# Fitting a nanobody to a DUF126 protein

A lone tryptophan sits in a loop at this site on a DUF126 domain-containing protein from Actinomycetota, beside helices bearing serines, aliphatic side chains and charged residues. The binder is a nanobody. Every structure and every change in binding described here is a computed prediction, and none has been measured.

Target: MRGRCLHAGTAVGRVLVLSEPLSLWGGADAATGVITDERHPQCGELLGGRIVVMPGSRGSSSSASVLAEMLRAGVGPAGLVVPRADPILVIGALVAEELYGRGIPIVELADVSELRQNTSVRVTAVGEHAVIEEEA

Starting nanobody: QVQLQESGGGLVQAGGSLRLSCKASGITFSALFTTWYRQAPGKERELVALIWKGRPLYTVDSVKGRFTISRDNVQNTVYLEMNNLKPEDTAVYYCNAFFLAIMKEYWGQGTQVTVSS

Structure prediction before any mutation:
Amino acid sequence: MRGRCLHAGTAVGRVLVLSEPLSLWGGADAATGVITDERHPQCGELLGGRIVVMPGSRGSSSSASVLAEMLRAGVGPAGLVVPRADPILVIGALVAEELYGRGIPIVELADVSELRQNTSVRVTAVGEHAVIEEEA
Amino acid sequence: QVQLQESGGGLVQAGGSLRLSCKASGITFSALFTTWYRQAPGKERELVALIWKGRPLYTVDSVKGRFTISRDNVQNTVYLEMNNLKPEDTAVYYCNAFFLAIMKEYWGQGTQVTVSS
């Protein structure tokens, strides 16, 4: 699968497809990486170490700070895949890279339907391009 | 104690320009995510622009090319320069700052921008 690099990096992890948009501010716990929004279908699941497919965010700069803190604490996603560019997530990864050296790849992929739940994938985001490949 | 004070709003004709200021006291902007938000009547608050370490990192598509966020470390002030204003830019504009070390968010009181057609 080929997409656009929104934030550079390389990661391997199991796919977590979010069925609905998630605001990290108020919807995820920065200390644990747990989805805490009781209205979200995947409340209680862990973001940590996953390649998370997000259908969208809820425009709050505070979500960028929650992502950066999760990455600092070692409980954040290993990478992010979005169907449309999401500046809040990109800012969070950028801050984590700048402050802690813990940025992650973020990839725009127009058709996320080929990414299947719990499949192990490798994400490579370099320059303007990104590749997502299944891993055995 | 941290305080954010917005200024520079007002009434302007369509096509006009304004510069909003957000002055911080009790903390320096160099340590903060700083964001301009706006809220039009009856609408949800919208993220407009974001600056980190003196670099503009985000500007919402509806104002891209027209609005510019910047920071002056000497005056401890973040600006939003708004050009080619349109009636749909009418809103209360809020300065927001976020301090990562304590997960604390700070808001200004807001400044009204009204763009007449």

Residues are numbered sequentially along each chain, without an antibody numbering scheme. Mutations are always in the nanobody, and each variant is made from the running best and compared with it. The starting design is the first running best, and it has no reliable predicted placement on the target.

## The three CDRs

What does T35V+L50V+R55T+L100I do? It scores level with the start. These mutations across all three CDRs add branched side chains and remove a positive charge, but the binder's placement remains uncertain.

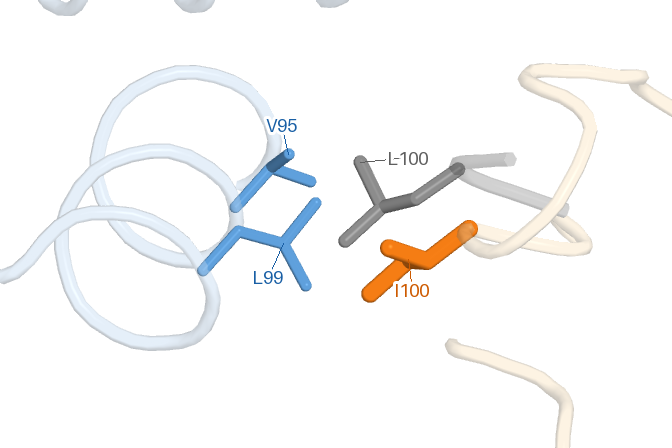
L100I is overlaid near target V95 and L99, with the old side chain gray, the new one orange and target residues blue. In every panel, a dashed line is a polar contact in that particular model; some don't hold up in repeat predictions, and the text doesn't count them.

How does E105L fare? It scores below the start. CDR3 exchanges a carboxylate for a side chain that cannot hydrogen-bond, though no dependable contacts show why that matters.

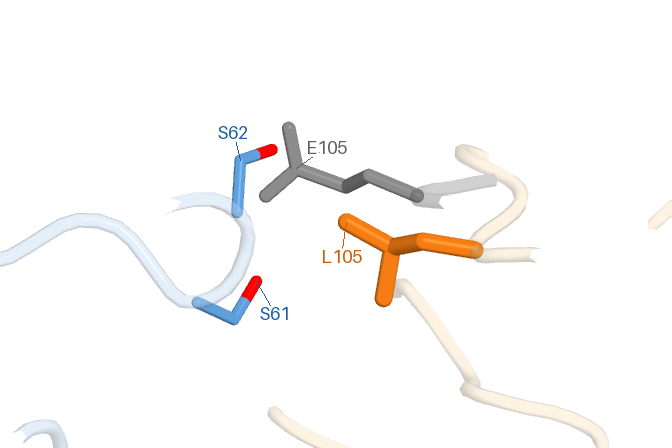
E105L is overlaid near target S61 and S62.

What follows from F33L+W52H+K53R+L57R? The modelled interface is essentially unchanged. CDR1 loses an aromatic ring and CDR2 becomes more polar, without settling the binder in place.

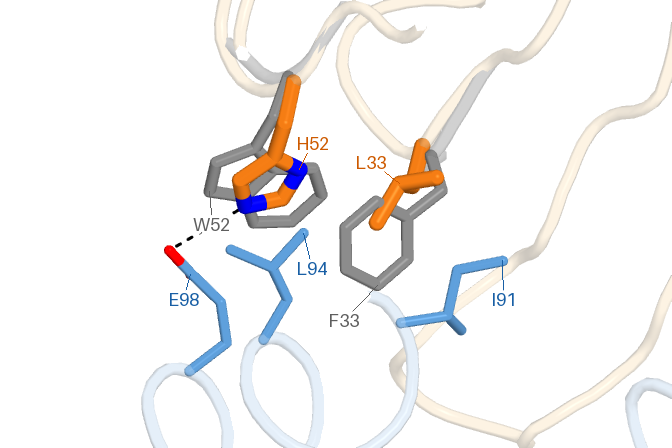
F33L and W52H are overlaid near target I91, L94 and E98.

Where does T35R+R55I+Y58L+E105D land? Below the start. It adds an arginine to CDR1, makes CDR2 more aliphatic and shortens a CDR3 acid. The geometry is too uncertain to single out a cause.

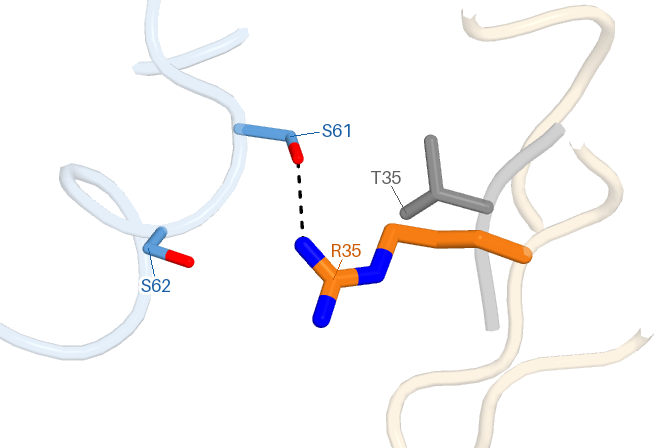
T35R is shown with target S61 and S62.

What about F33Q+L50R+L57H+F98Y? The modelled interface deteriorates. Every mutation adds polarity to a hydrophobic position, which could be costly on burial, but no trustworthy structure confirms this.

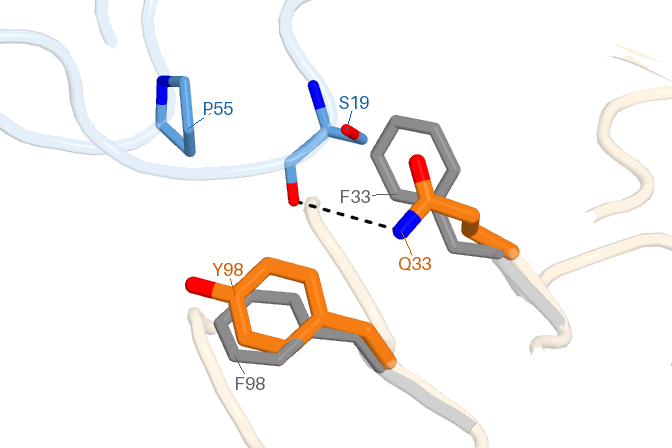
F98Y and F33Q are overlaid near target S19 and P55.

How does E105R compare? It scores below the start. Contacts again offer no explanation, but the results for both leucine and arginine suggest that glutamate is useful at this CDR3 position.

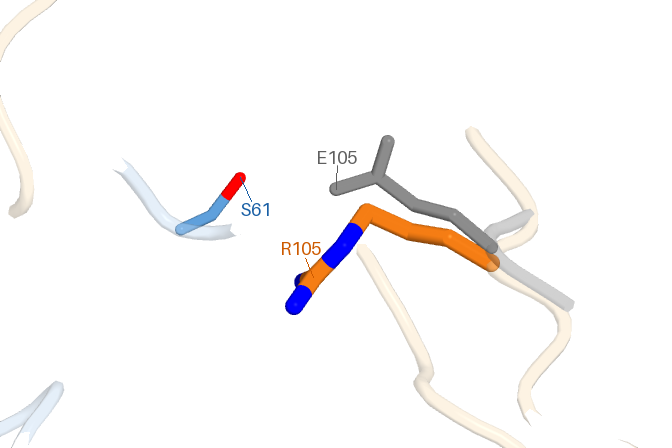
E105R is overlaid near target S61.

What is the effect of T35E+F98L? The modelled interface deteriorates. CDR1 gains an acid and CDR3 loses a ring, and the unresolved placement leaves either as a possible cause.

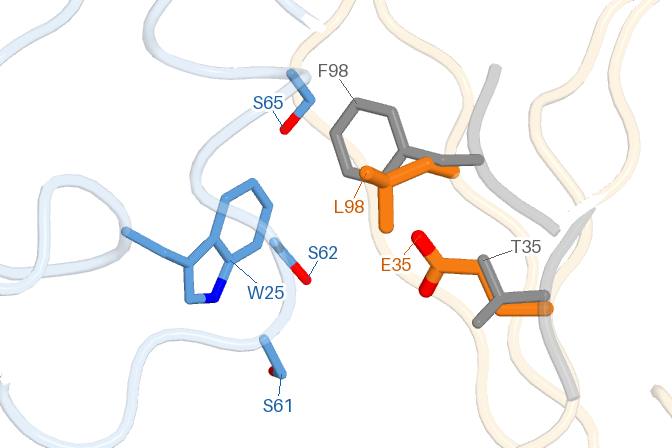
F98L and T35E are shown with target W25, S61, S62 and S65.

How does F33D+L50D turn out? It scores below the start. Hydrophobic residues in CDR1 and CDR2 become aspartates, which are hard to strip of water. That explanation is tentative without a credible complex.

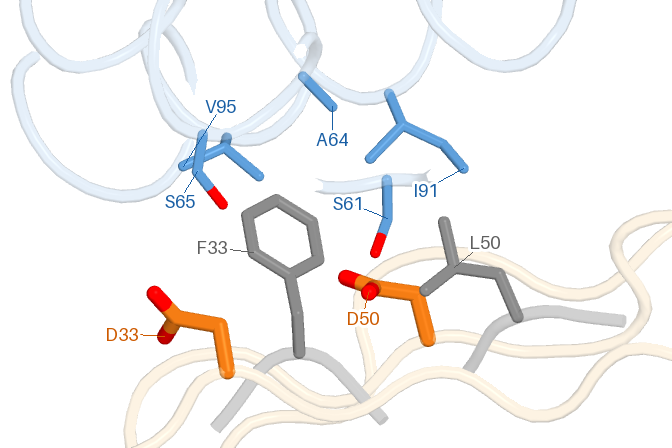
F33D and L50D are shown with target S61, I91 and V95.

What comes of L50V+R55Y+F98R+L100Y? The modelled interface deteriorates. The variant adds tyrosines and shifts a positive charge from CDR2 to CDR3, with no firm contacts to account for the result.

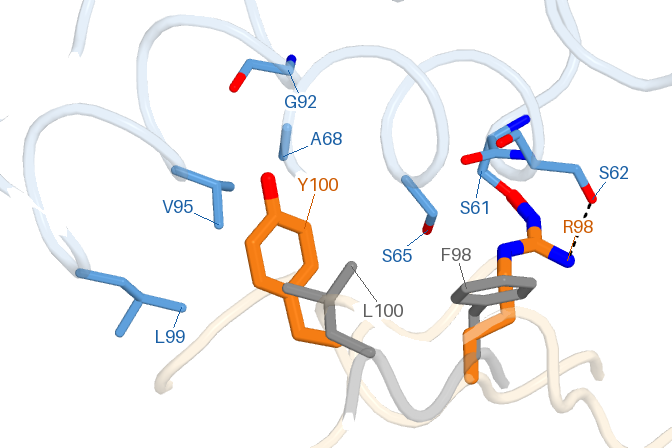
L100Y and F98R are shown with target S61, S65, V95 and L99.

And T35V+L50I+F98L+L100Y? It scores about the same as the start. Reshaping side chains in all three CDRs leaves the binder's orientation in doubt.

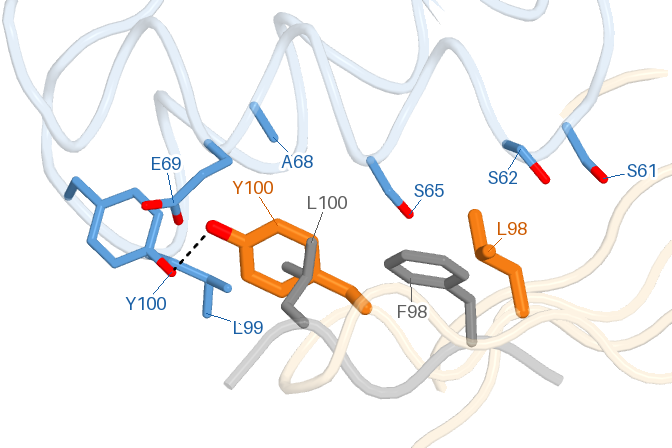
L100Y and F98L are shown with target S65, E69, L99 and Y100.

What does L50F+N96K change? The modelled interface holds roughly steady. A ring in CDR2 and a lysine at the base of CDR3 bring no definite placement, so the start remains the running best.

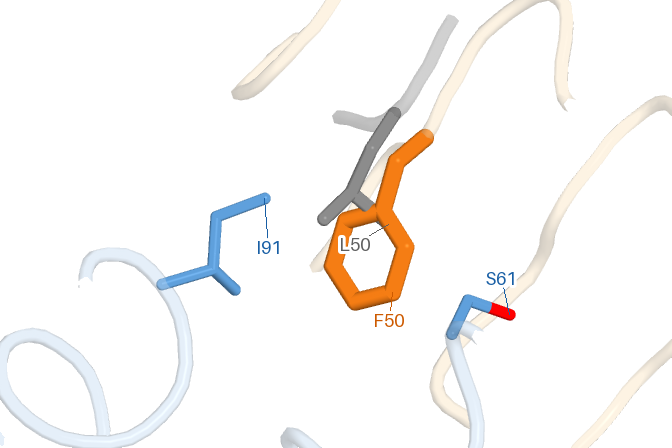
L50F is shown with target S61 and I91.

## CDR2 and its neighbors along the V95 helix

What happens with W52L? It scores above the start and becomes the running best. With tryptophan at this CDR2 position, the binder had no convincing placement. Now its L52 rests against target V95, E98 and L99.

These residues lie on neighboring turns of a helix and offer a largely hydrophobic surface, including the carbon stem of the glutamate. Leucine probably nestles there more easily than a broad, rigid indole. Because the mutation is made alone, the gain belongs to it.

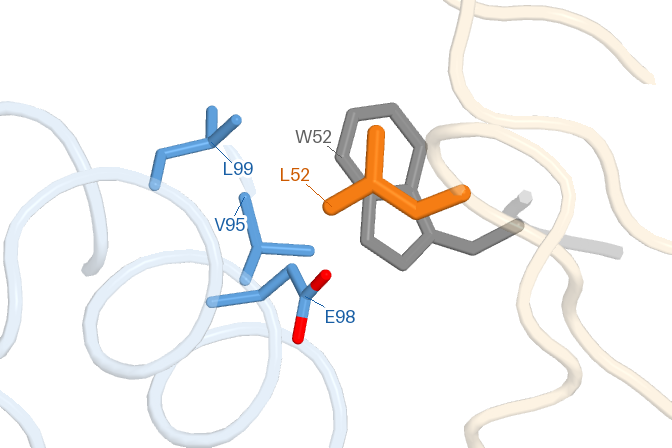
W52L is shown with target V95, E98 and L99.

How does F33M+T34V+K53R+M103L fare? It scores level with the running best and is set aside. In CDR1, M33 keeps the phenylalanine's contact with target S61 but loses V95, while position 34 has no lasting target contact either way. In CDR2, R53 meets target L99 as the lysine did. In CDR3, M103 lay against target W25, S65 and V66, whereas L103 touches E69.

Elsewhere, binder Y37 gains a hydrogen bond to target S61, and binder R55 and L57 reach target E98 and V95, respectively. Binder E105 loses its hydrogen bonds to target S60 and S61. The gains and losses may simply cancel.

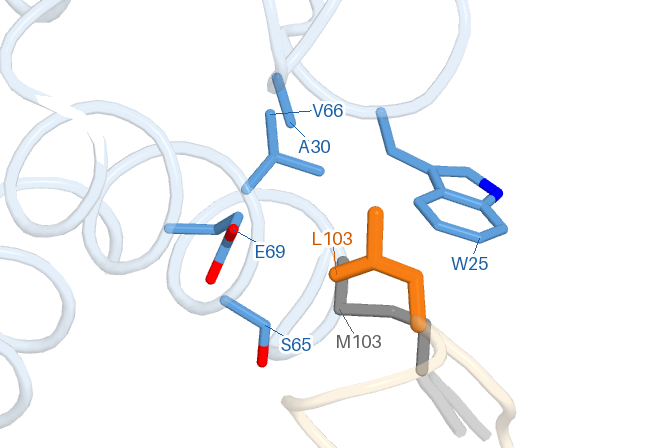
M103L is shown with target W25, A30, S65, V66 and E69.

What does L52F+F98Y do? It scores far below the running best. Binder L52 had fitted against target V95, E98 and L99, and binder F98 against target S62 and S65. Now the complex cannot be placed reliably.

A ring at position 52 may be too bulky, which would fit the unsettled designs with tryptophan or histidine there. However, F98Y also appeared in an earlier variant that scored below the start, and its added hydroxyl may contribute.

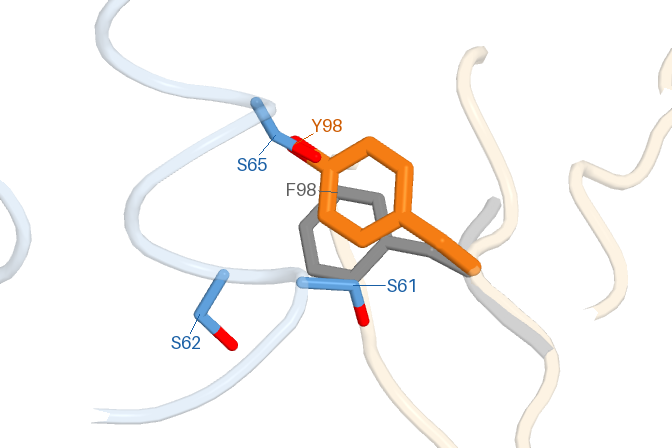
F98Y is overlaid near target S61, S62 and S65.

What about F33M+K53R? The modelled interface improves, and this variant becomes the running best. Binder M33 touches target S61 and V95 just as phenylalanine did, and R53 retains the contact with target L99.

The contact changes lie elsewhere. Framework Y37 hydrogen-bonds to target S61, and CDR2 residues L57 and Y58 meet target V95 and I91, respectively. Binder M103 leaves target W25, and binder E105 loses its bond to S61. A flexible methionine might let the binder settle closer to the helix, but the effects of the two mutations cannot be separated.

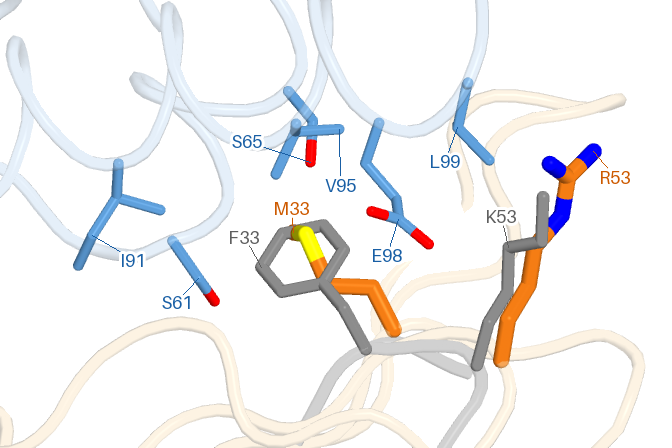
F33M and K53R are shown with target S61, V95, E98 and L99.

## CDR3, from the serines to E69

What follows from L100V? The modelled interface deteriorates. Binder L100 touched target S65, while the shorter valine touches target L99 instead. With the rest of this loop unchanged, valine apparently cannot make up for the contact it gives up.

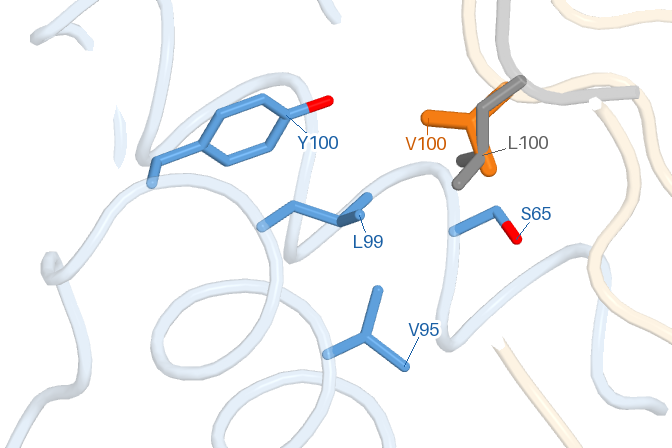
L100V is shown with target S65, V95, L99 and Y100.

How does F98N+F99N+L100V+A101R compare? It scores above the running best and replaces it. Binder F98 lay against target W25, S62 and S65, whereas N98 hydrogen-bonds to S61 and S65. A small amide is a natural partner for serines. Position 99 makes no persistent target contact before or after.

Binder V100 keeps the leucine's contact with target S65 and adds V95 and L99. Valine alone lowered the score, so its fit seems to depend on the surrounding loop. Where A101 had no regular partner, R101 forms a salt bridge with target E69. It also lies against target R72, whose like charge may offset some of the benefit.

Binder Y58 and M103 gain contacts with target L94 and A30, respectively, and binder E105 regains its bond to target S61. Binder Y37 loses its own bond to that serine, while M33 and L57 leave target V95. No single mutation can take the credit.

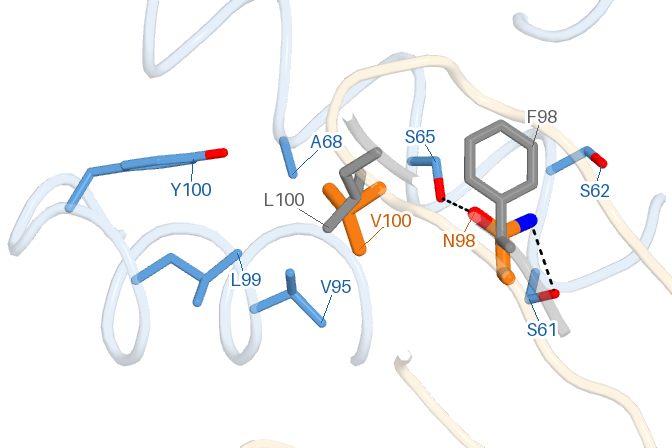
L100V and F98N are shown with target S61, S62, S65, V95 and L99.

What is the effect of T28S+M103L? The modelled interface improves, giving a new running best. CDR1 position 28 has no stable target contact as either residue. Binder L103 keeps the methionine's contacts with target S65, V66 and E69 and trades A30 for W25, whose flat ring suits a hydrophobic neighbor.

Binder M33 returns to target V95, and binder Y37 touches target S60 and bonds to S61 again. Binder Y58 loses target L94, and binder E105 loses its S61 bond. M103L is the more obvious contributor, but it is never tested alone, and an earlier variant containing it brought no gain.

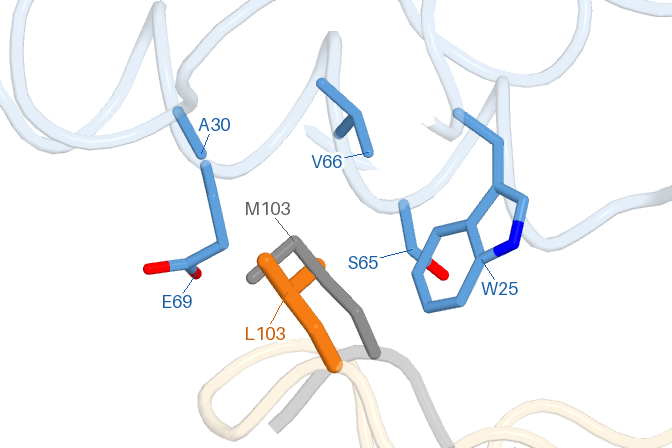
M103L is shown with target W25, A30, S65, V66 and E69.

## The whole interface

The best design overall carries T28S+F33M+W52L+K53R+F98N+F99N+L100V+A101R+M103L. It scores far above the start, and its interface is predicted with confidence.

Final nanobody: QVQLQESGGGLVQAGGSLRLSCKASGISFSALMTTWYRQAPGKERELVALILRGRPLYTVDSVKGRFTISRDNVQNTVYLEMNNLKPEDTAVYYCNANNVRILKEYWGQGTQVTVSS

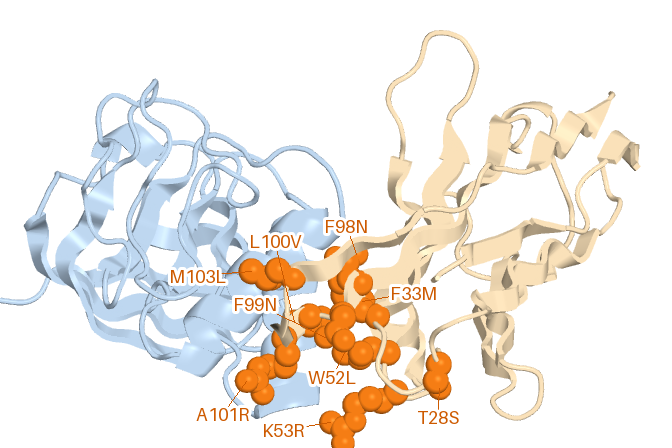
The final complex is shown with the target pale blue, the binder pale orange and the mutated side chains as orange spheres.

Along target I91, L94, V95 and L99, the predictions favor hydrophobic cover. Leucine at binder position 52 has the clearest support, joined by binder M33, L47, L50, L57, Y58 and V100. Binder L103 covers a second patch at target W25 and V66.

At target S60, S61 and S62, they favor hydrogen-bonding partners: binder Y37, N96, N98 and E105. The target's glutamates take arginines. Binder R101 forms a salt bridge with E69 and binder R55 with E98, while binder R53 hydrogen-bonds to the E98 backbone.

The predictions argue against leucine or arginine at binder position 105, and against valine at 100 without the accompanying CDR3 changes. On less direct evidence, they also discourage aromatic rings at binder position 52 and paired aspartates at 33 and 50, which face the target's hydrophobic helix.